# Fitting an antibody Fv to Curtobacterium serine acetyltransferase

This site on Curtobacterium serine acetyltransferase posed a mixed chemical problem: a binder had to cover small nonpolar side chains and exposed loop backbone while accommodating both acidic and basic residues. All structures here were predicted, and every binding verdict was computed from them rather than measured.

Target: MEIPAHVEIGSGLQVMHRGFGVVLHPRTVIGNNVTIYHGVTIGRGDVWVPEVASALGGFVIHDDAIICAGAKIICARGSLTIGEGAIVGANAVVTKSVPAGEIWAGCPARRIGTR

Starting Fv: VH: EVQLVESGGGLVQPGGSLRLSCAASGFTFEYPVIHWVRQAPGKGLEWVAYIYTYTGVTDYADSVKGRFTISADTSKNTAYLQMNSLRAEDTAVYYCSREDRTEYDPRAMQYWGQGTLVTVSS VL: DIQMTQSPSSLSASVGDRVTITCRASQAIYPFFAWYQQKPGKAPKLLIYARDNLQSGVPSRFSGSGSGTDFTLTISSLQPEDFATYYCQSTLDLPTFGQGTKVEIK

Predicted complex (target, then binder):
Amino acid sequence: MEIPAHVEIGSGLQVMHRGFGVVLHPRTVIGNNVTIYHGVTIGRGDVWVPEVASALGGFVIHDDAIICAGAKIICARGSLTIGEGAIVGANAVVTKSVPAGEIWAGCPARRIGTR
Amino acid sequence: EVQLVESGGGLVQPGGSLRLSCAASGFTFEYPVIHWVRQAPGKGLEWVAYIYTYTGVTDYADSVKGRFTISADTSKNTAYLQMNSLRAEDTAVYYCSREDRTEYDPRAMQYWGQGTLVTVSS
Amino acid sequence: DIQMTQSPSSLSASVGDRVTITCRASQAIYPFFAWYQQKPGKAPKLLIYARDNLQSGVPSRFSGSGSGTDFTLTISSLQPEDFATYYCQSTLDLPTFGQGTKVEIK
Repeated sequence: MEIPAHVEIGSGLQVMHRGFGVVLHPRTVIGNNVTIYHGVTIGRGDVWVPEVASALGGFVIHDDAIICAGAKIICARGSLTIGEGAIVGANAVVTKSVPAGEIWAGCPARRIGTR
Repeated sequence: EVQLVESGGGLVQPGGSLRLSCAASGFTFEYPVIHWVRQAPGKGLEWVAYIYTYTGVTDYADSVKGRFTISADTSKNTAYLQMNSLRAEDTAVYYCSREDRTEYDPRAMQYWGQGTLVTVSS
Repeated sequence: DIQMTQSPSSLSASVGDRVTITCRASQAIYPFFAWYQQKPGKAPKLLIYARDNLQSGVPSRFSGSGSGTDFTLTISSLQPEDFATYYCQSTLDLPTFGQGTKVEIK
């Protein structure tokens, strides 16, 4: 599990399966009572651009969100937000913000329901 | 000695155009983010536009989108704001500002010019 | 867009007072924020940026704190040169400013 020192984390974070294979981008903010399963990646989509020159703003994982095993949350510019109580399905590839309470799955991920 | 100097402000009629310039000197970092921020008389600060000078990525406030264009000429260390279809509500002091980003945290708008006044009235 | 709401809109204080200004973001953005000072007729000056870092040259009586959506700028002992308008700003996405807080002589 690789969490940069700069990642802000709220209370009650649950890291499933000891966070094996979890990698978070430094510009990630995690709210309260978030659940993150093993194999989750949060990272830049603009990998050919130097980090200091990237237009990435950051990632926000809001309260009560669940990020299921192997999900990839990727952003190339601006911010990407996983809304309050949202669920990102296993192995989903998320490239757009997920609204609060929605369930997204697939590659590319899209809404499949509500929580 | 680092410095930002705005120019190109003035009096213009509604529907007119102006081009603002922001000349930078004394900087050594090559990949800044340049912002334009305006302040109407007696009002607060309003962000207008930015440009990521390495990638050319730009964005605009909704109030100016489609009317204003930000650009940069890195060989001249100068950014520009082309303002078209000007309206009375665009009347403000226009500041350019510079953000030198780090890998972890943005440094916010560390450097500011002294501003140039744009007045839009008939 | 992230909205920043400052409180109070103005306050009166005496030299030596402890002054606290608050800012609330429409969503969690900590540590992606900044505080600015502006005196009449002058450009804004950066005071505090991400993770409560004090900008070089800013007196140590200025400090920031925050978590999630709530941010505070504190001046521990107000000086005559601190009478100004203060702005918070989100740096997470578009750089949106709060409405400002004017600090005046009591």

Residues marked HC (heavy chain) or LC (light chain) belong to the binder, and unmarked ones to the target. Numbering is sequential along each chain. Each step modified the incumbent, the best design so far, and was compared with it.

## Step 1

With HC Thr55→His + LC Asp93→Arg introduced, predicted affinity fell sharply. HC Thr55 had rested against Val49, and LC Asp93 had hydrogen-bonded to Ser79. The variant had no reliable pose, so neither added bulk nor charge reversal could be singled out.

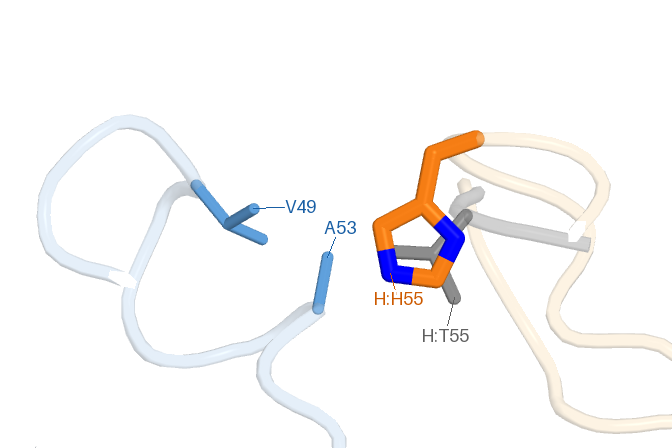
HC Thr55→His near Val49 and Ala53, with the old side chain gray, the new orange and target residues blue. Each close-up shows one of several predicted models, with close polar atoms joined by dashes; the text follows the consensus of the predictions, so the two can differ.

## Step 2

The pair LC Tyr30→Asn + LC Arg51→Lys was modelled as binding more tightly and became the incumbent. LC Asn30 added a hydrogen bond to Glu8, which the tyrosine had only leaned on. LC Lys51 kept the Glu8 salt bridge but gave up arginine's His6 contacts. Polar partners seemed to suit this carboxylate.

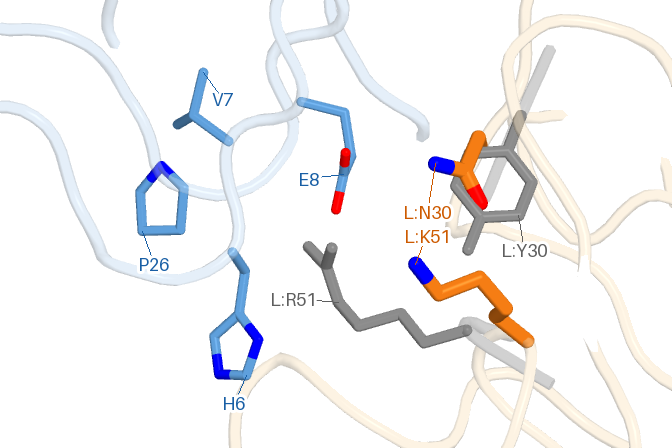
LC Tyr30→Asn + LC Arg51→Lys around His6 and Glu8.

## Step 3

With HC Asp59→Thr + LC Phe32→Trp, the binder appeared in prediction to hold less tightly. HC Thr59 gained a hydrogen bond to Arg77, while LC Trp32 kept Arg27 but traded Val29 for His6. Losing nonpolar contact, or a negative charge near Arg77, may have outweighed the gains.

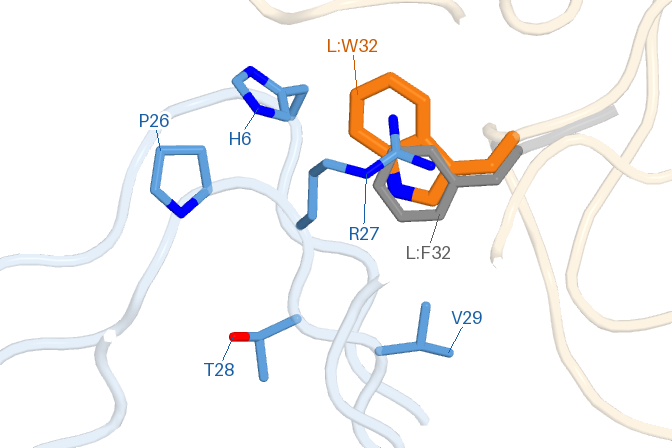
LC Phe32→Trp beside His6, Arg27 and Val29.

## Step 4

For HC Tyr104→Phe + LC Thr91→Trp, the computed effect on binding was unfavorable. HC Tyr104 had lain against Pro26 and Glu51, and LC Thr91 had made a backbone hydrogen bond to Arg27. Neither replacement kept a lasting contact, perhaps because the missing hydroxyl or the bulky indole unsettled the CDR3 loops.

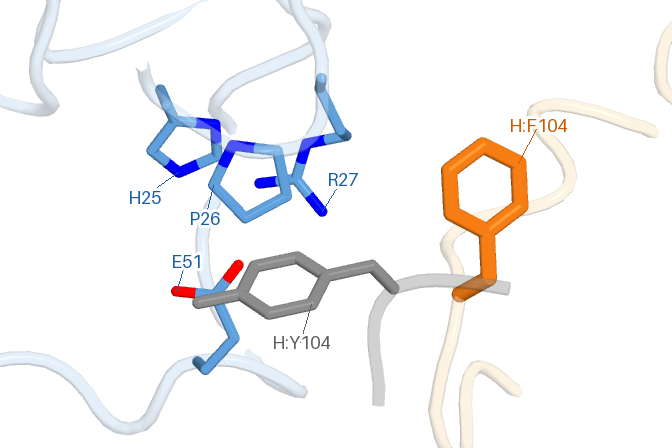
HC Tyr104→Phe near Pro26 and Glu51.

## Step 5

As a result of HC Tyr52→Trp + HC Tyr104→Phe + LC Phe32→His, expected affinity decreased steeply. The original rings had covered Ser54 and Ala55, Pro26 and Glu51, and Arg27 and Val29, respectively. No dependable pose emerged to show which change mattered.

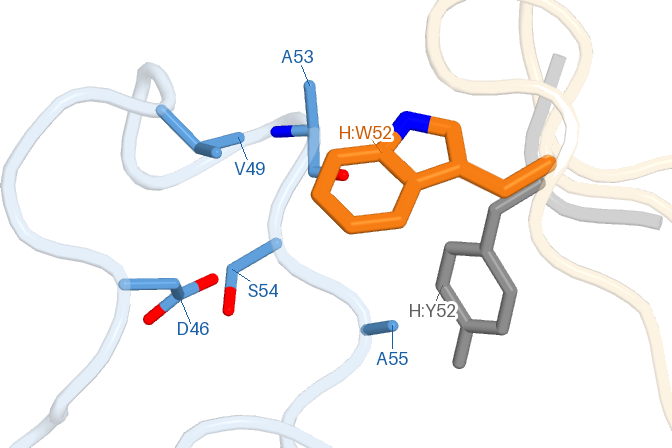
HC Tyr52→Trp near Ser54 and Ala55, with the variant laid onto the earlier pose.

## Step 6

The HC Tyr52→Trp + HC Thr58→Gln + HC Arg107→Tyr variant was predicted to bind far less strongly. HC Thr58 had bonded through its backbone to Arg77, and HC Arg107 to the backbone of Leu56. Removing that arginine's positive charge from beside Arg27 did not rescue the combination, whose placement was uncertain.

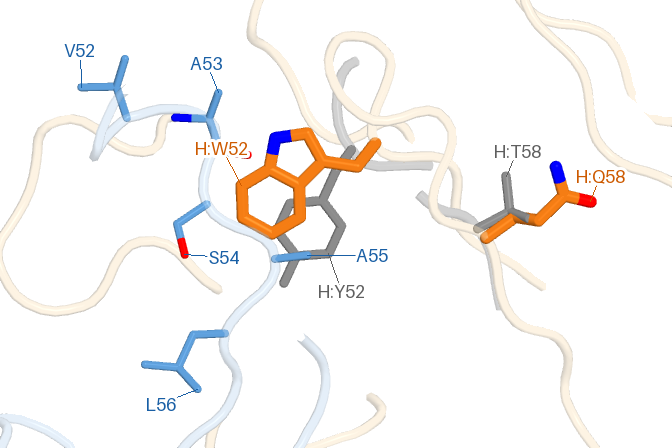
HC Tyr52→Trp + HC Thr58→Gln near Ser54, Ala55 and Leu56.

## Step 7

With HC Arg101→His + LC Phe32→His + LC Asp93→Ile introduced, modelled affinity fell substantially. HC His101 bonded to the backbone of Val52 instead of Ser54, and LC His32 lost Val29. LC Ile93 touched Val60 and Ser79 but could not reproduce aspartate's hydrogen bonds to the serine, one plausible cost.

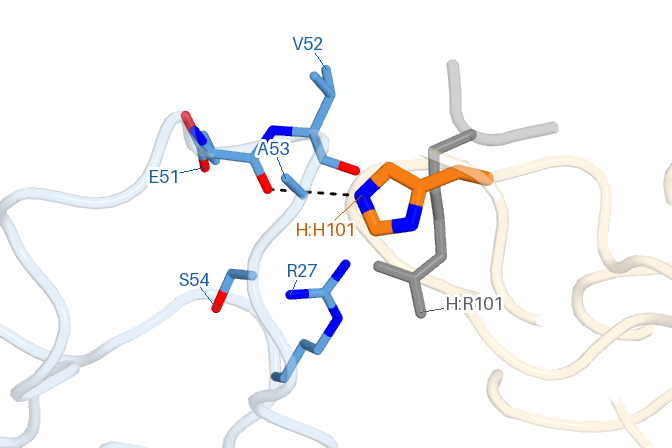
HC Arg101→His near Val52 and Ser54.

## Step 8

The set HC Tyr54→Arg + LC Lys51→Leu + LC Asp93→Leu was computed to bind much more loosely. It removed the ring over Val49, Pro50 and Ala53, the charge paired with Glu8, and the polar partner of Ser79. Any could have contributed, and no trustworthy pose was found.

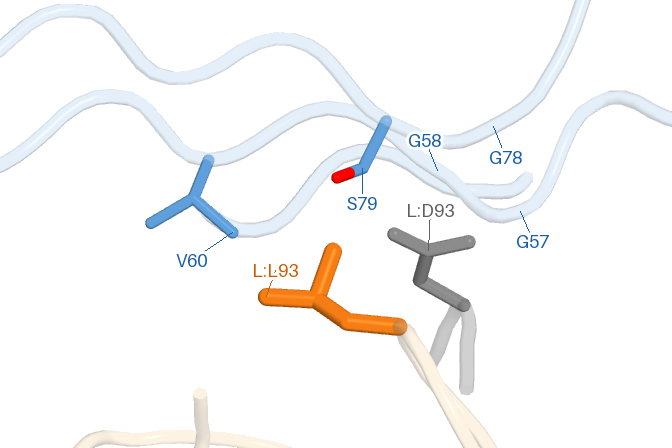
LC Asp93→Leu near Val60, Gly78 and Ser79.

## Step 9

With HC Tyr52→Trp + LC Pro31→Asn, the binder appeared to bind less tightly in the model. HC Trp52 extended its coverage to Ala53, but LC Asn31 only grazed Glu8, where proline had nestled. HC Phe29 lost Val52 and HC Arg101 its Ser54 bond, suggesting that broader coverage came at the neighbors' expense.

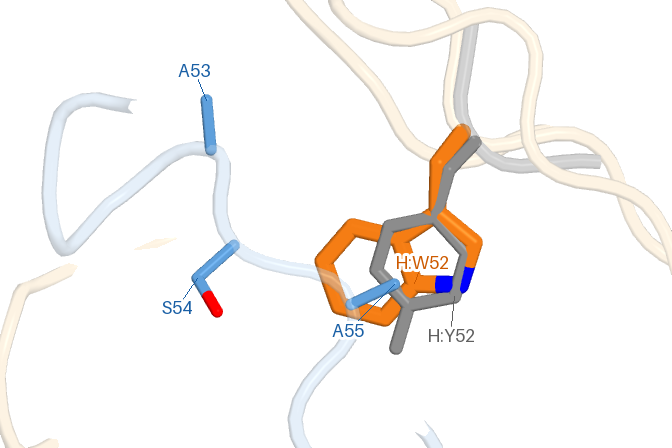
HC Tyr52→Trp against Ala53, Ser54 and Ala55.

## Step 10

For HC Glu99→Thr + LC Asn30→Tyr, the predicted effect was essentially null, and the incumbent stayed. Neither residue at HC 99 engaged the target consistently. LC Tyr30 kept contact with Glu8 without the hydrogen bond, so that bond seemed dispensable and LC Lys51 may have mattered more in step 2.

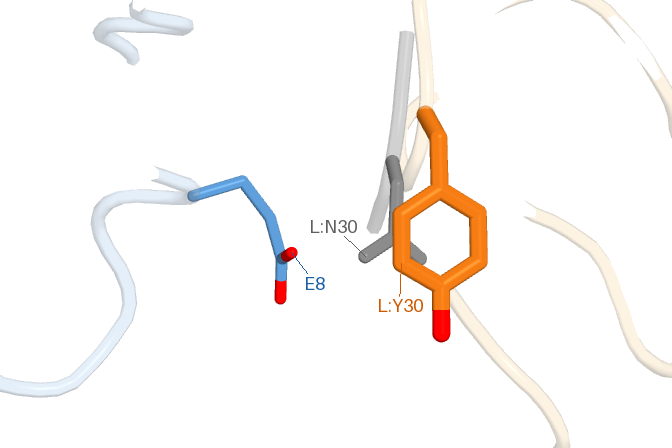
LC Asn30→Tyr beside Glu8.

## Step 11

As a result of HC Thr58→Tyr + HC Asp59→Tyr, computed affinity decreased greatly. HC Thr58 had bonded to Arg77, which HC Asp59 only brushed. Two large rings may have crowded this edge, but the pose was too uncertain to tell.

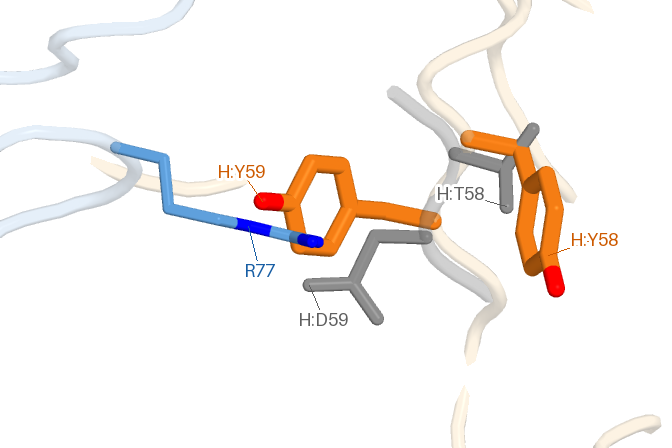
HC Thr58→Tyr + HC Asp59→Tyr near Arg77, with the variant laid onto the earlier pose.

## Step 12

The HC Tyr54→Gln + LC Pro31→Val variant probably bound less strongly, according to the prediction. LC Val31 preserved contact with Glu8, whereas HC Gln54 no longer held Val49, Pro50 or Ala53. A flexible amide was likely a poor substitute for a ring on this nonpolar patch.

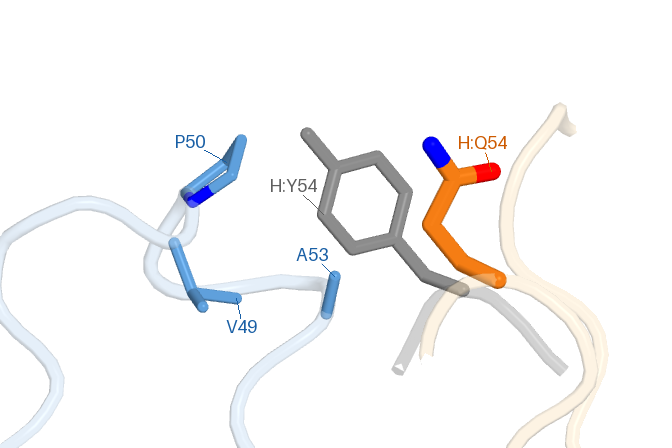
HC Tyr54→Gln near Val49, Pro50 and Ala53.

## Step 13

With LC Leu92→Val + LC Asp93→Glu introduced, expected affinity fell markedly. LC Val92 lost leucine's light contacts with Gly57 and Gly58. LC Glu93 still bonded to Ser79 but lost its backbone and Gly78, and the LC Lys51–Glu8 salt bridge disappeared. Side-chain length seemed to matter even with charge conserved.

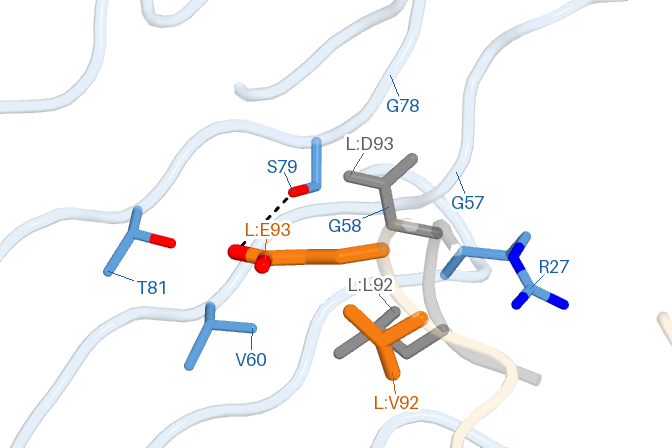
LC Leu92→Val + LC Asp93→Glu near Gly58, Val60 and Ser79.

## Step 14

The pair HC Tyr52→Leu + LC Pro31→Lys was predicted to bind more tightly and became the incumbent. HC Leu52 kept Ala55 but released Ser54, while HC Tyr31 gained Pro50 and Val52. LC Lys31 lay against Glu8, where positive charge may have helped, although no new salt bridge appeared.

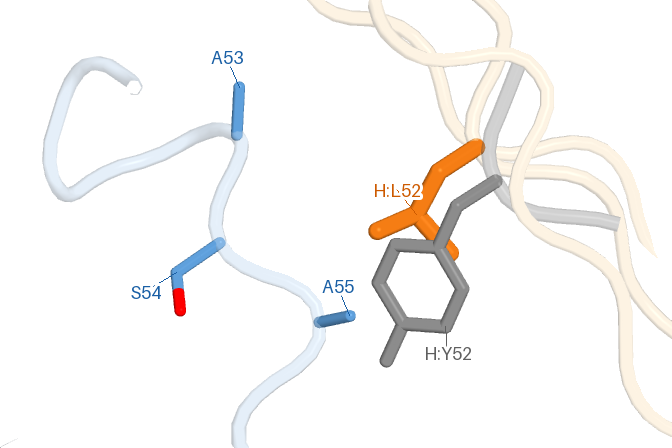
HC Tyr52→Leu near Ser54 and Ala55.

## Step 15

With HC Tyr31→Trp + LC Gln27→Arg, the modelled binder appeared to hold far less tightly. HC Trp31 lost Pro50 and only skimmed Val52 and Ala53, and LC Arg27 left His62. The pose shifted, suggesting that the larger side chains fitted the previous arrangement poorly.

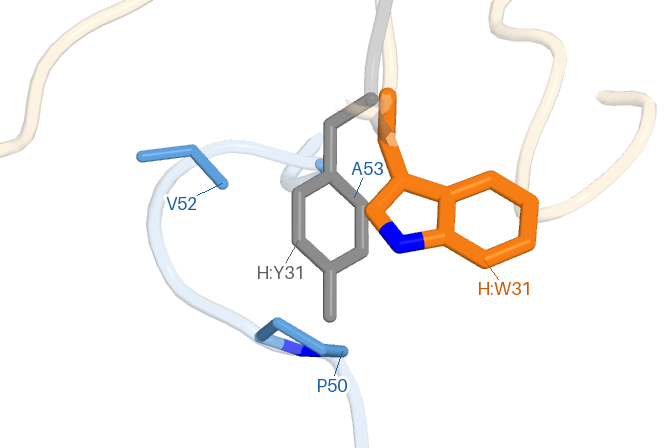
HC Tyr31→Trp near Pro50, Val52 and Ala53.

## Step 16

For HC Leu52→Tyr + HC Glu103→Ser + LC Asn30→Tyr, the computed effect was strongly favorable, and the variant became the incumbent. In a shifted pose, HC Tyr52 regained Ser54. HC Ser103 made a backbone hydrogen bond to Arg27, whereas the glutamate had merely grazed Val52. LC Tyr30 left Glu8 to lie on Val29, Gly31, Val60 and His62, hydrogen-bonding to the last. It had found no such site in step 10, so its role probably depended on the surrounding replacements.

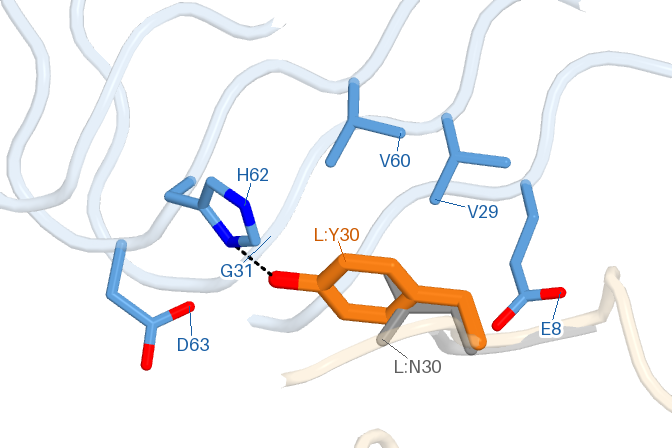
LC Asn30→Tyr among Glu8, Val29, Val60 and His62, with the old binder laid onto the new pose.

## The resulting design

Step 16 gave the best design overall, with a confidently modelled interface and far stronger predicted binding than the start. Both original tyrosines had returned, leaving HC Glu103→Ser + LC Pro31→Lys + LC Arg51→Lys as the net change.

Final Fv: VH: EVQLVESGGGLVQPGGSLRLSCAASGFTFEYPVIHWVRQAPGKGLEWVAYIYTYTGVTDYADSVKGRFTISADTSKNTAYLQMNSLRAEDTAVYYCSREDRTSYDPRAMQYWGQGTLVTVSS VL: DIQMTQSPSSLSASVGDRVTITCRASQAIYKFFAWYQQKPGKAPKLLIYAKDNLQSGVPSRFSGSGSGTDFTLTISSLQPEDFATYYCQSTLDLPTFGQGTKVEIK

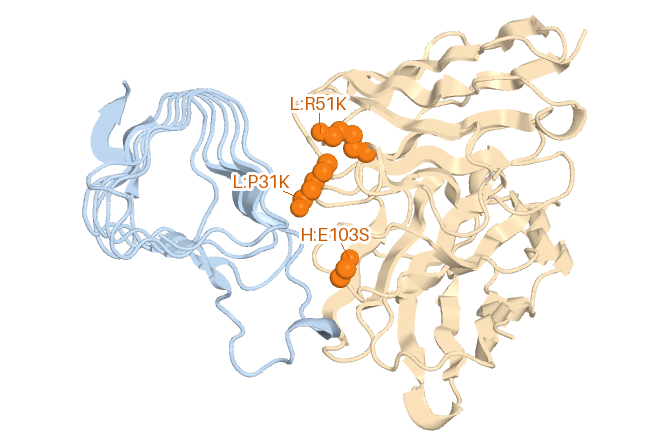
The final complex, with the target pale blue, the binder pale orange and side chains differing from the start as orange spheres.

## What the target wanted

No replacement was tested alone, so these preferences are inferences. The predictions favored aromatic cover from Val49 to Ala55, supplied by HC Phe29, HC Tyr31 and HC Tyr54, with tyrosine or leucine at HC 52. Around Arg27 they favored backbone hydrogen bonds from a small HC Ser103 and from HC Tyr104, while HC Arg101 bonded to the backbone of Ser54 and Leu56.

On the light chain, they favored LC Lys51 paired with Glu8, LC Lys31 reaching the His6 backbone, and LC Tyr30, LC Phe32 and LC Leu92 covering the Val29 and Val60 surface. Ser79 was best served by the short, polar LC Asp93; every variant that replaced it was predicted to bind far more weakly.

The predictions argued against tryptophan at every position tried, polar substitutes for HC Tyr54 or LC Phe32, phenylalanine at HC 104, and larger side chains at HC 58 beside Arg77.